# Fitting a nanobody to an acidic protein surface

An acidic surface is a difficult thing to bind. Its carboxylates and exposed backbone groups are well served by water, and a binder must repay the cost of displacing that water while also fitting the nonpolar side chains among them. Here such a surface belongs to a DUF7344 domain-containing protein from Halobacteria, possibly one domain of a larger chain, and the binder is a nanobody.

Target sequence: MREDASRMAEDTWESLLTAISDPYRRQLLVALLDHNPQDDADLDPLDVVAETERESTVLESELVHNHLPKLDAMEIIRWDRDSGEISTGPEWDEVAPILELIHDHREDLPDGWL

Starting nanobody: QVQLQESGGGLVQAGGSLRLSCAASGQISSNYSMGWFRQAPGKEREFVALIGAGTSRTYYADSVQGRFTISRDNAETTVYLQMNSLKPEDTAVYYCAATNSINTVKQERYHYWGQGTQVTVSS

A model of the two together, with the target as the first chain:
């Protein structure tokens, strides 16, 4: 019983660390969390990542073929390939509180981390 | 499958307070964002407040900022709207709504809605 609870906590940390280990996934997830809902436009993952000033063509390929599929497979988000829509996945509530903590301390992080 | 039930509406004098509750049942989980919308007579339904899925992040329409507070209980199945310093223009039917879209005020992105509760603020 205690081993099962410890394993569940370790799986959550491992999932979080995997999700945020890549700079683009980290920046994307925090931007999704930080998105102001009163802006008129829906959040576009390419626009979020392009704001990091990386070349968009390479970034688009990595986003579509690696980062979004990985986050979707981890069930943190749900990504509709046809519409491009991103919504919360079943594991979002396991990860979102940690993302919130990281975002709240973003001024303490090195430039370019977020 | 998702059911939302509002309660706590009523008649209150200007300057008064009310607390609305929204109980969620069915398949709603803490990975849904929950929001409040309102519709005054003869007007379009408008966004009031939102609490984000899985976090403590909250967002408010400008007209209620500083007067209304949205919160969620520990089980994340009940959402509250504390309405302070009420004004006659706050008179409306208040609707609770839920979405798995990330942080949106667009009512067309909310697919689960309660029946609404009437709030009337007399001058």
């Amino acid at each position: 019983m205690r081993e099962d609870a410890s394993r569940m906590a370790e799986d959550t940390w491992e999932s979080l660390l995997t999700a945020i280990s890549d700079p683009y996934r980290r920046q994307l997830l925090v931007a999704l969390l930080d998105h102001n809902p009163q802006d008129d436009a829906d959040l576009d993952p390419l626009d979020v990542v392009a704001e990091t000033e990386r070349e968009s063509t390479v970034l688009e390929s990595e986003l579509v073929h690696n980062h979004l599929p990985k986050l979707d497979a981890m069930e943190i988000i749900r990504w509709d390939r046809d519409s491009g829509e991103i919504s919360t996945g079943p594991e979002w509530d396991e990860v979102a509180p940690i993302l919130e903590l990281i975002h709240d301390h973003r001024e303490d992080l090195p430039d370019g981390w977020l | 499958q998702v059911q939302l039930q509002e309660s706590g509406g009523g008649l209150v004098q200007a300057g008064g307070s009310l607390r609305l509750s929204c109980a969620a049942s069915g398949q709603i989980s803490s990975n849904y964002s929950m929001g409040w919308f309102r519709q005054a007579p003869g007007k379009e339904r408008e966004f009031v407040a939102l609490i984000g899925a899985g976090t403590s992040r909250t967002y408010y329409a400008d007209s209620v900022q500083g007067r209304f507070t949205i919160s969620r209980d520990n089980a994340e199945t009940t959402v509250y709207l504390q309405m302070n310093s009420l004004k006659p223009e706050d008179t409306a039917v208040y609707y609770c709504a839920a979405t798995n879209s990330i942080n949106t005020v667009k009512q067309e992105r909310y697919h689960y809605w309660g029946q609404g509760t009437q709030v009337t603020v007399s001058s």

Residues are numbered sequentially along each chain, without an antibody numbering scheme. All structures and binding changes described here come from computational prediction, and none has been measured. Each candidate is made from, and compared with, the best design so far, called the baseline.

At the start, the nanobody's CDR1 loop sits near the target's Asp93. CDR2 lies against the helices bearing Leu33 and Glu100, while CDR3 reaches the strand ending at Thr88 and the loop around Pro37.

## 1. N100L + V105N

This pair of CDR3 edits comes out ahead in the prediction and becomes the baseline. The nanobody's Leu100 keeps the backbone hydrogen bonds that Asn100 makes to the target's Thr88. At position 105, valine only rests against the target's Pro37 and Gln38, whereas asparagine's amide hydrogen-bonds to the Pro37 backbone and to Gln38.

Elsewhere, the nanobody's Arg57 gains a salt bridge to the target's Glu100, its Tyr59 engages His35, and its Asn103 loses touch with Pro37. The new polar contacts are a plausible cause, but this candidate alone cannot separate the edits.

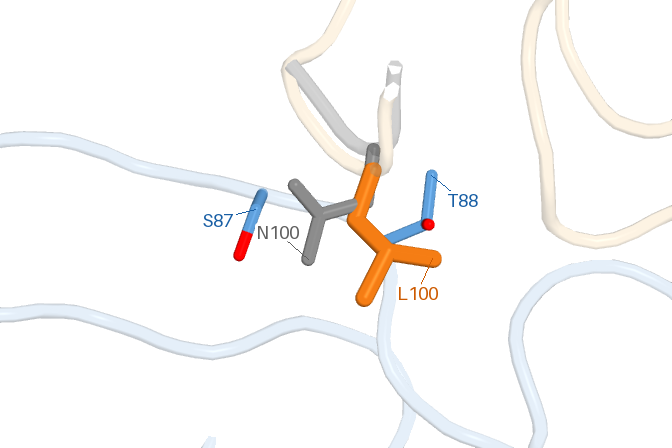
N100L beside the target's Ser87 and Thr88, with the old side chain in gray, the new one in orange and target residues in blue. Only one of the repeated predictions is pictured each time, with dashes for its possible hydrogen bonds; a bond that most other predictions lack is treated as absent in the text.

## 2. S56T

S56T, in CDR2, is predicted to boost binding and is carried forward. Like serine, threonine hydrogen-bonds to the target's Glu100 through both backbone and side chain. It also packs against that glutamate, so its extra methyl group may improve the fit in this setting without sacrificing the hydroxyl.

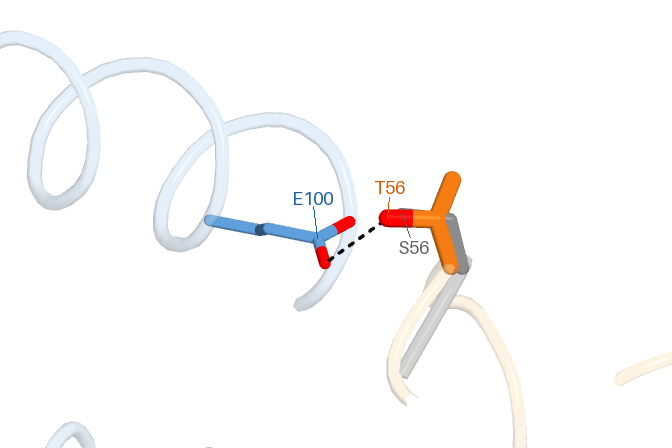
S56T next to the target's Glu100.

## 3. N105V

Returning CDR3 position 105 to valine ranks far lower, so the baseline keeps asparagine. Valine still touches the target's Pro37 but cannot hydrogen-bond to its backbone or to Gln38. The nanobody's Asn103 also shifts its packing from the target's His35 to Pro37. With this position isolated, the amide looks like the likely source of the first candidate's gain.

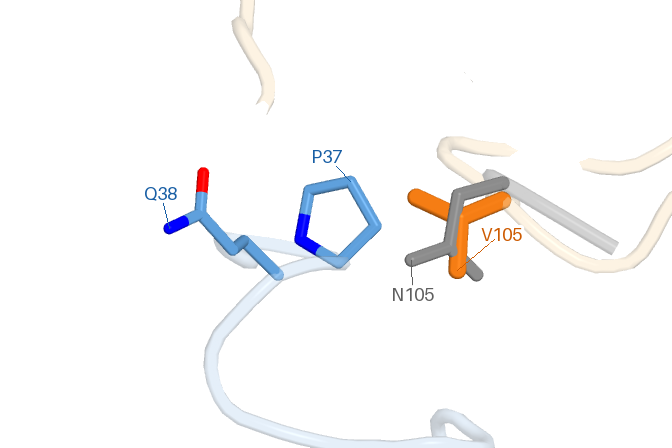
N105V with the target's Pro37 and Gln38.

## 4. N103K

With N103K in CDR3, the candidate falls far behind in the prediction and is dropped. The baseline's Asn103 hydrogen-bonds to the backbone of the target's Leu32, Leu33 and His35, where a helix gives way to a loop. The lysine variant has no reliable modelled placement, so its contacts are unknown. A long, charged side chain probably cannot reproduce the geometry of a compact amide, even on an acidic target.

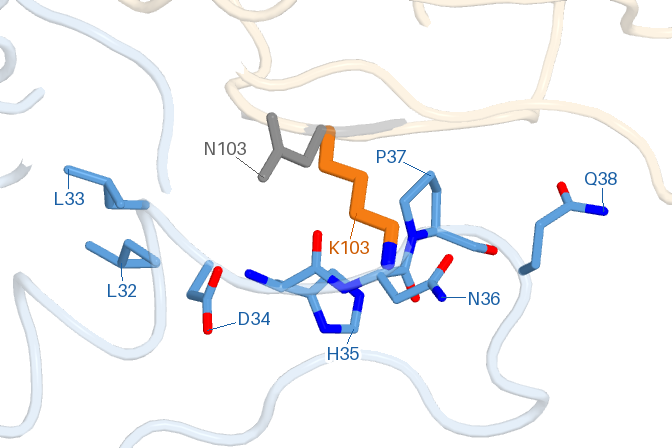
N103K overlaid on the earlier design's pose, near the target's Leu32 through Gln38.

## 5. L100D

L100D leaves predicted binding about level, and leucine stays. Both residues hydrogen-bond to the target's Thr88 through their own backbone, which may explain why this CDR3 position accepts such different side chains. The nanobody's Asn31 gains contacts with the target's Thr88 and Gly89, to no evident benefit.

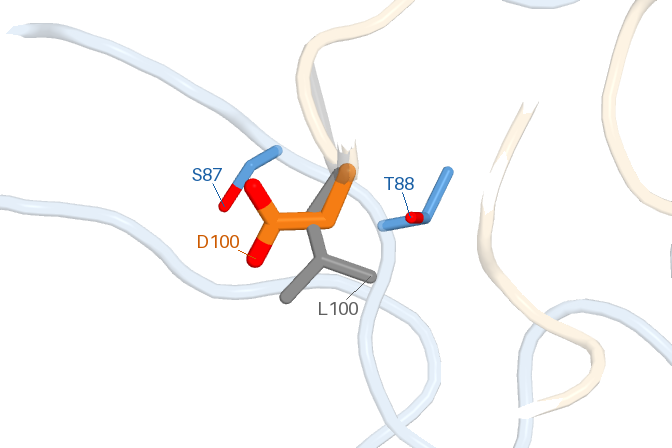
L100D beside the target's Ser87 and Thr88.

## 6. T55S + Y59L

Together, these CDR2 edits are predicted to diminish binding sharply, and neither is kept. In the baseline, Thr55 rests on the target's Leu33, Ala96 and Glu100. The nanobody's Tyr59 lies along the target's His35, Asn36 and Pro37 and hydrogen-bonds to the His35 backbone.

The variant cannot be placed with confidence. Serine removes a methyl group, and leucine removes both ring and hydroxyl, so either edit or both could be responsible.

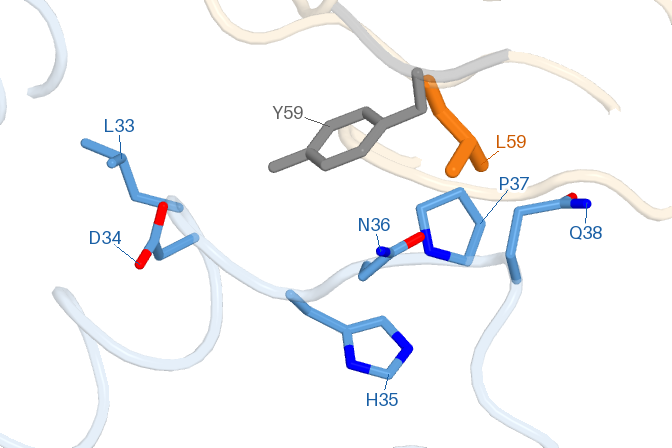
Y59L overlaid on the earlier design's pose, near the target's Leu33 through Gln38.

## 7. Y59H

Histidine in place of CDR2's Tyr59 ranks much lower and is set aside. It preserves the hydrogen bond to the target's His35 backbone and the packing on Asn36 and Pro37, losing only the packing on His35. Tyrosine's larger ring may cover this loop better, though so small a change in contacts does not fully explain so large a drop.

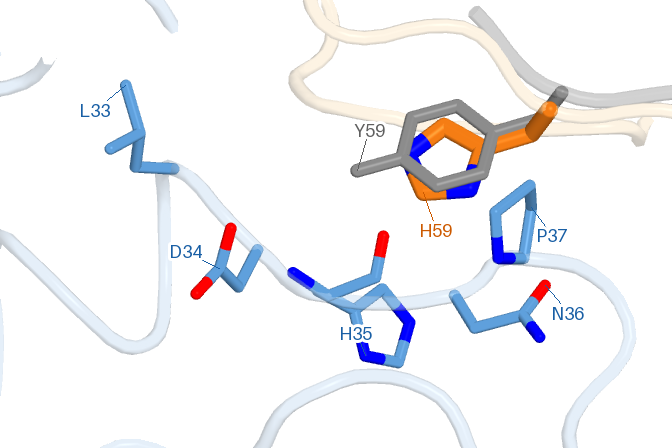
Y59H alongside the target's His35, Asn36 and Pro37.

## 8. N103L

N103L comes out far behind in the prediction, leaving the baseline unchanged. Leucine is near asparagine in size and shape, but its side chain cannot hydrogen-bond to the backbone of the target's Leu32, Leu33 and His35. No dependable pose emerges. Taken with the lysine result, this suggests that the position needs short reach and polarity together.

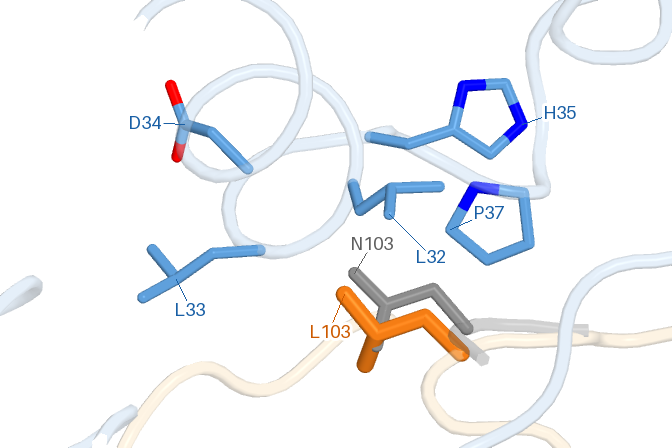
N103L overlaid on the earlier design's pose, near the target's Leu32, Leu33 and His35.

## 9. R109K

The prediction is essentially unchanged by R109K, so arginine remains at this CDR3 position. Lysine keeps the salt bridge to the target's Glu85 while giving up arginine's packing against it. Either positive side chain appears to serve.

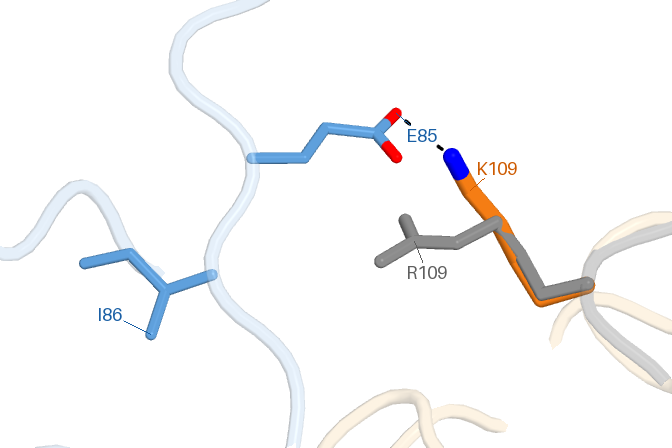
R109K with the target's Glu85 and Ile86.

## 10. R57H

R57H, in CDR2, ranks lower and is not adopted. The baseline's Arg57 forms salt bridges with the target's Asp34, Glu100 and Asp104. Histidine still packs on Leu33 and Glu100, but a hydrogen bond to Glu100 replaces the ionic network. Being shorter and usually neutral, it is probably a poorer partner for this cluster of carboxylates.

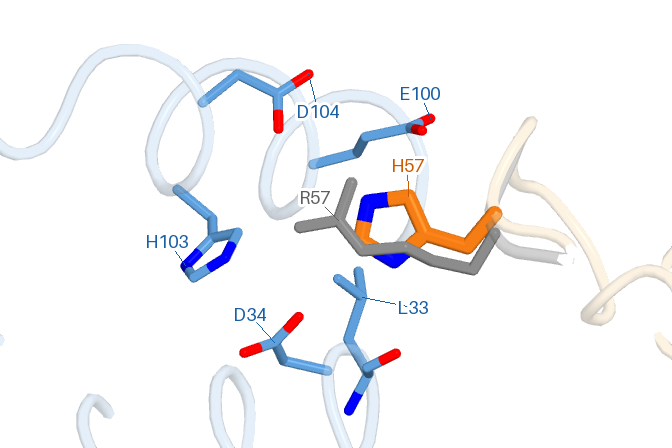
R57H among the target's Leu33, Asp34, Glu100 and Asp104.

## 11. I102F

I102F, in CDR3, comes out ahead in the prediction and joins the baseline. Isoleucine sits against the target's Leu32, Ser87, Thr88 and Trp92. Phenylalanine keeps these neighbors and extends to Ile77 and Ile86. The larger ring seems to fill a mostly nonpolar pocket between the helices and strands more completely, shielding more of it from water.

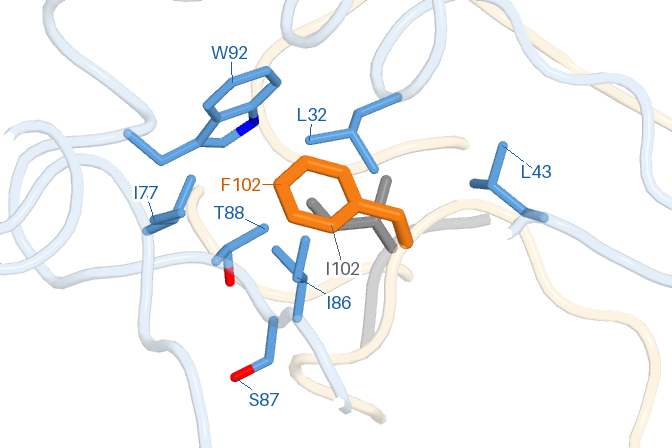
I102F among the target's Leu32, Ile77, Ile86, Ser87, Thr88 and Trp92.

## 12. F102S

Serine at position 102 is predicted to diminish binding greatly, so phenylalanine stays. The variant has no trustworthy pose. A small polar side chain would presumably leave the pocket lined by the target's Leu32, Ile77, Ile86 and Trp92 largely empty.

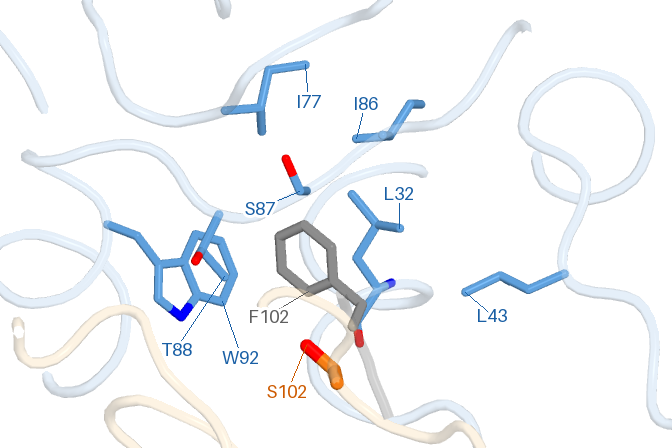
F102S overlaid on the earlier design's pose, near the target's Leu32, Ile77, Ile86 and Trp92.

## 13. R57N + L100Y

This combination of CDR2 and CDR3 edits ranks far lower and is discarded. Asn57 trades arginine's salt bridges for a hydrogen bond to the target's Leu33 backbone, while Tyr100 retains the backbone bonds to the target's Thr88. The nanobody's Tyr59 and Asn103 also lose their bonds to the backbone of His35 and Leu32, respectively. The missing charge is a likely contributor, but a cost from the bulky tyrosine cannot be excluded.

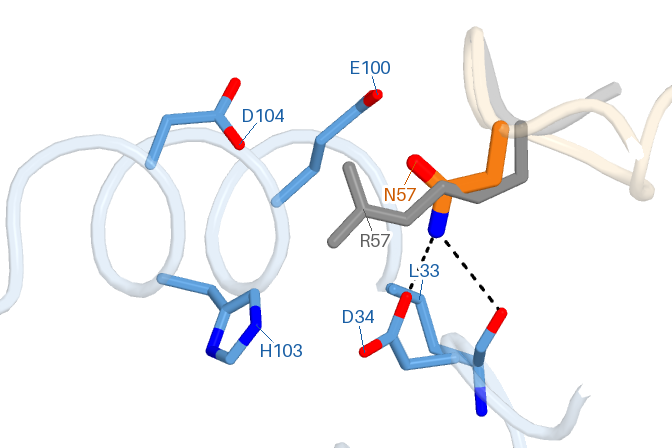
R57N among the target's Leu33, Asp34, Glu100 and Asp104.

## 14. S30D

S30D, in CDR1, ranks about even with the baseline and is not carried forward. Serine hydrogen-bonds to the target's Asp93. Aspartate instead sets a negative charge against it, and the nanobody's Asn31 loses its contact with Asp93. The contacts suggest a penalty that does not appear, perhaps because water screens the charges here.

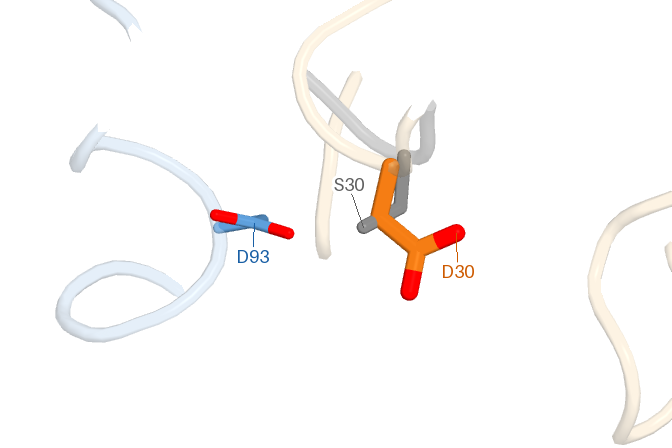
S30D next to the target's Asp93.

## 15. T56S + R109K

These edits together make little difference to the prediction, and the baseline stands. The nanobody's Ser56 keeps the hydrogen bonds to the target's Glu100, and its Lys109 keeps the salt bridge to Glu85. Threonine's earlier advantage is not evident here. Its packing on Glu100 is already absent from the current baseline, so that benefit may depend on the surrounding residues.

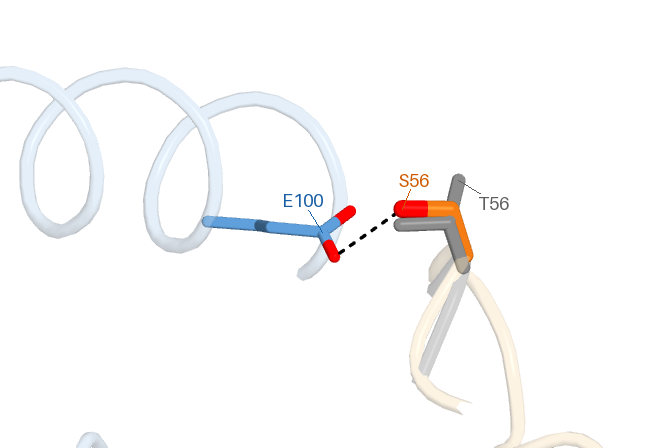
T56S next to the target's Glu100.

## 16. S30D + L100N

Predicted binding holds roughly steady with S30D + L100N, and neither edit is retained. The nanobody's Asp30 again sits close to the target's Asp93, and its Asn31 exchanges packing on Asp93 for Gly89. Asn100 makes the same backbone bonds to the target's Thr88 as leucine. Since S30D alone changes little, the result suggests that N100L contributed little to the first candidate.

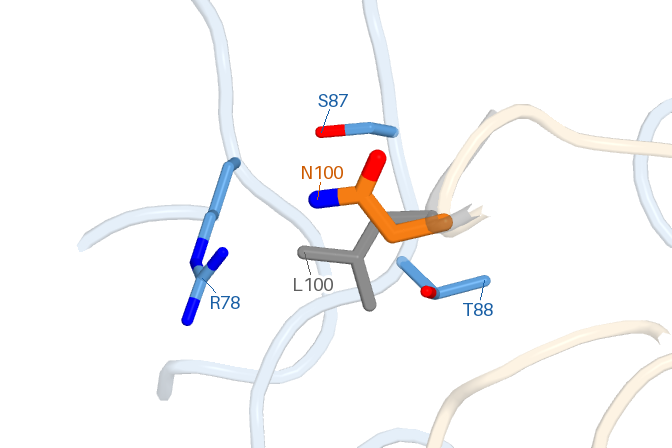
L100N near the target's Arg78, Ser87 and Thr88.

## 17. R57S

R57S falls behind in the prediction, so Arg57 is kept. Serine hydrogen-bonds to the target's Glu100 but loses the packing on Leu33 and the salt bridges to Asp34, Glu100 and Asp104. The nanobody's Asn103 also loses its bond to the target's Leu32 backbone. As with histidine, a neutral hydrogen bond seems unable to replace arginine's reach and charge.

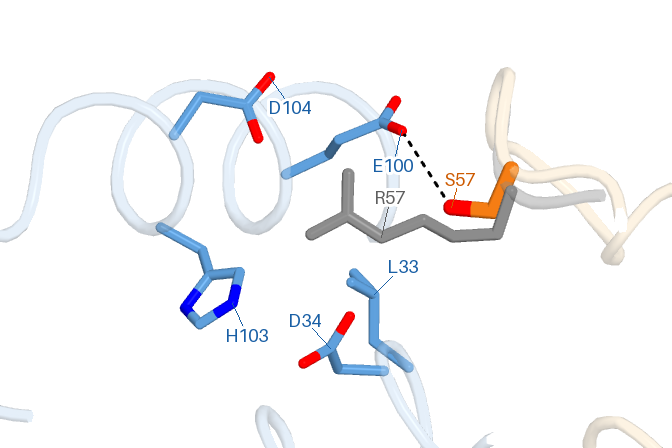
R57S among the target's Leu33, Asp34, Glu100 and Asp104.

## 18. F102R

Arginine at position 102 ranks far lower and is rejected. No convincing placement is found for the variant. Arginine has bulk, but it would bring a charge into the space that phenylalanine fills among the target's Leu32, Ile77, Ile86 and Trp92. Read alongside serine and isoleucine, this suggests that the pocket rewards size when the side chain is nonpolar.

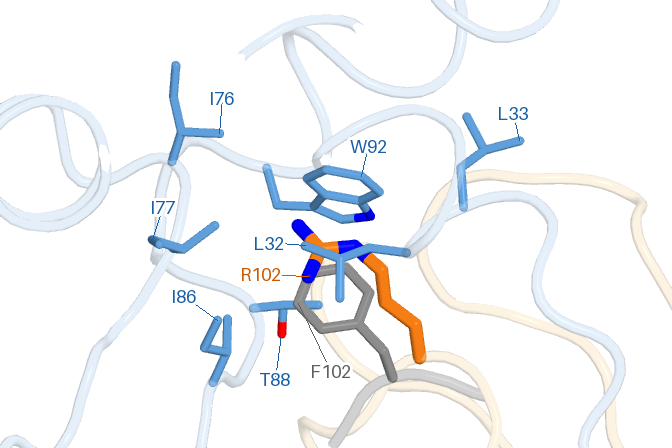
F102R overlaid on the earlier design's pose, near the target's Leu32, Ile77, Ile86 and Trp92.

## The resulting design

The best design is candidate 11, which carries S56T + N100L + I102F + V105N. It ranks far higher than the starting nanobody, although its predicted interface is only moderately confident.

Final nanobody: QVQLQESGGGLVQAGGSLRLSCAASGQISSNYSMGWFRQAPGKEREFVALIGAGTTRTYYADSVQGRFTISRDNAETTVYLQMNSLKPEDTAVYYCAATLSFNTNKQERYHYWGQGTQVTVSS

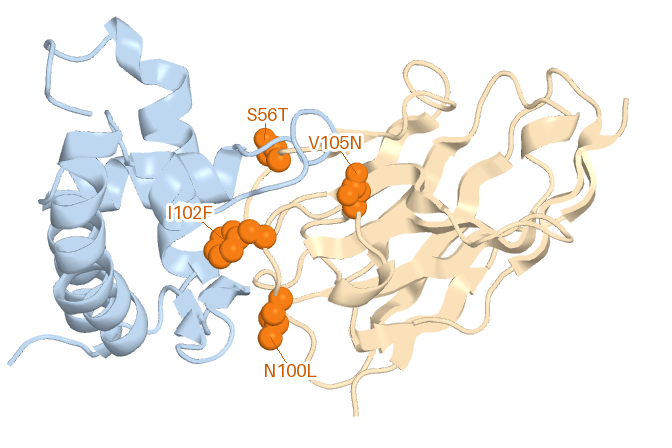
The final complex, with the target in pale blue, the nanobody in pale orange and side chains that differ from the start as orange spheres.

## What this target wants from a binder

The predictions favor a large nonpolar side chain at nanobody position 102, with phenylalanine the best tried, in the pocket around the target's Leu32, Ile77, Ile86 and Trp92. They favor asparagine at 103 and 105 and tyrosine at 59 to engage the target's backbone and side chains from Leu32 to Gln38. At 57 they favor arginine, which spans the target's Asp34, Glu100 and Asp104.

Other nanobody positions appear more forgiving. Position 56 works with threonine or serine against the target's Glu100, with threonine ahead in one setting, and 109 works with arginine or lysine against Glu85. Position 100 binds through its backbone and accepts leucine, asparagine or aspartate, while 30 accepts serine or aspartate.

The predictions argue against small polar or charged residues at 102, leucine or lysine at 103, valine at 105, histidine at 59 and shorter neutral residues at 57. Even on this acidic target, they favor positive charge where it meets carboxylates, and disfavor it in the nonpolar pocket or at the close backbone contact beside it.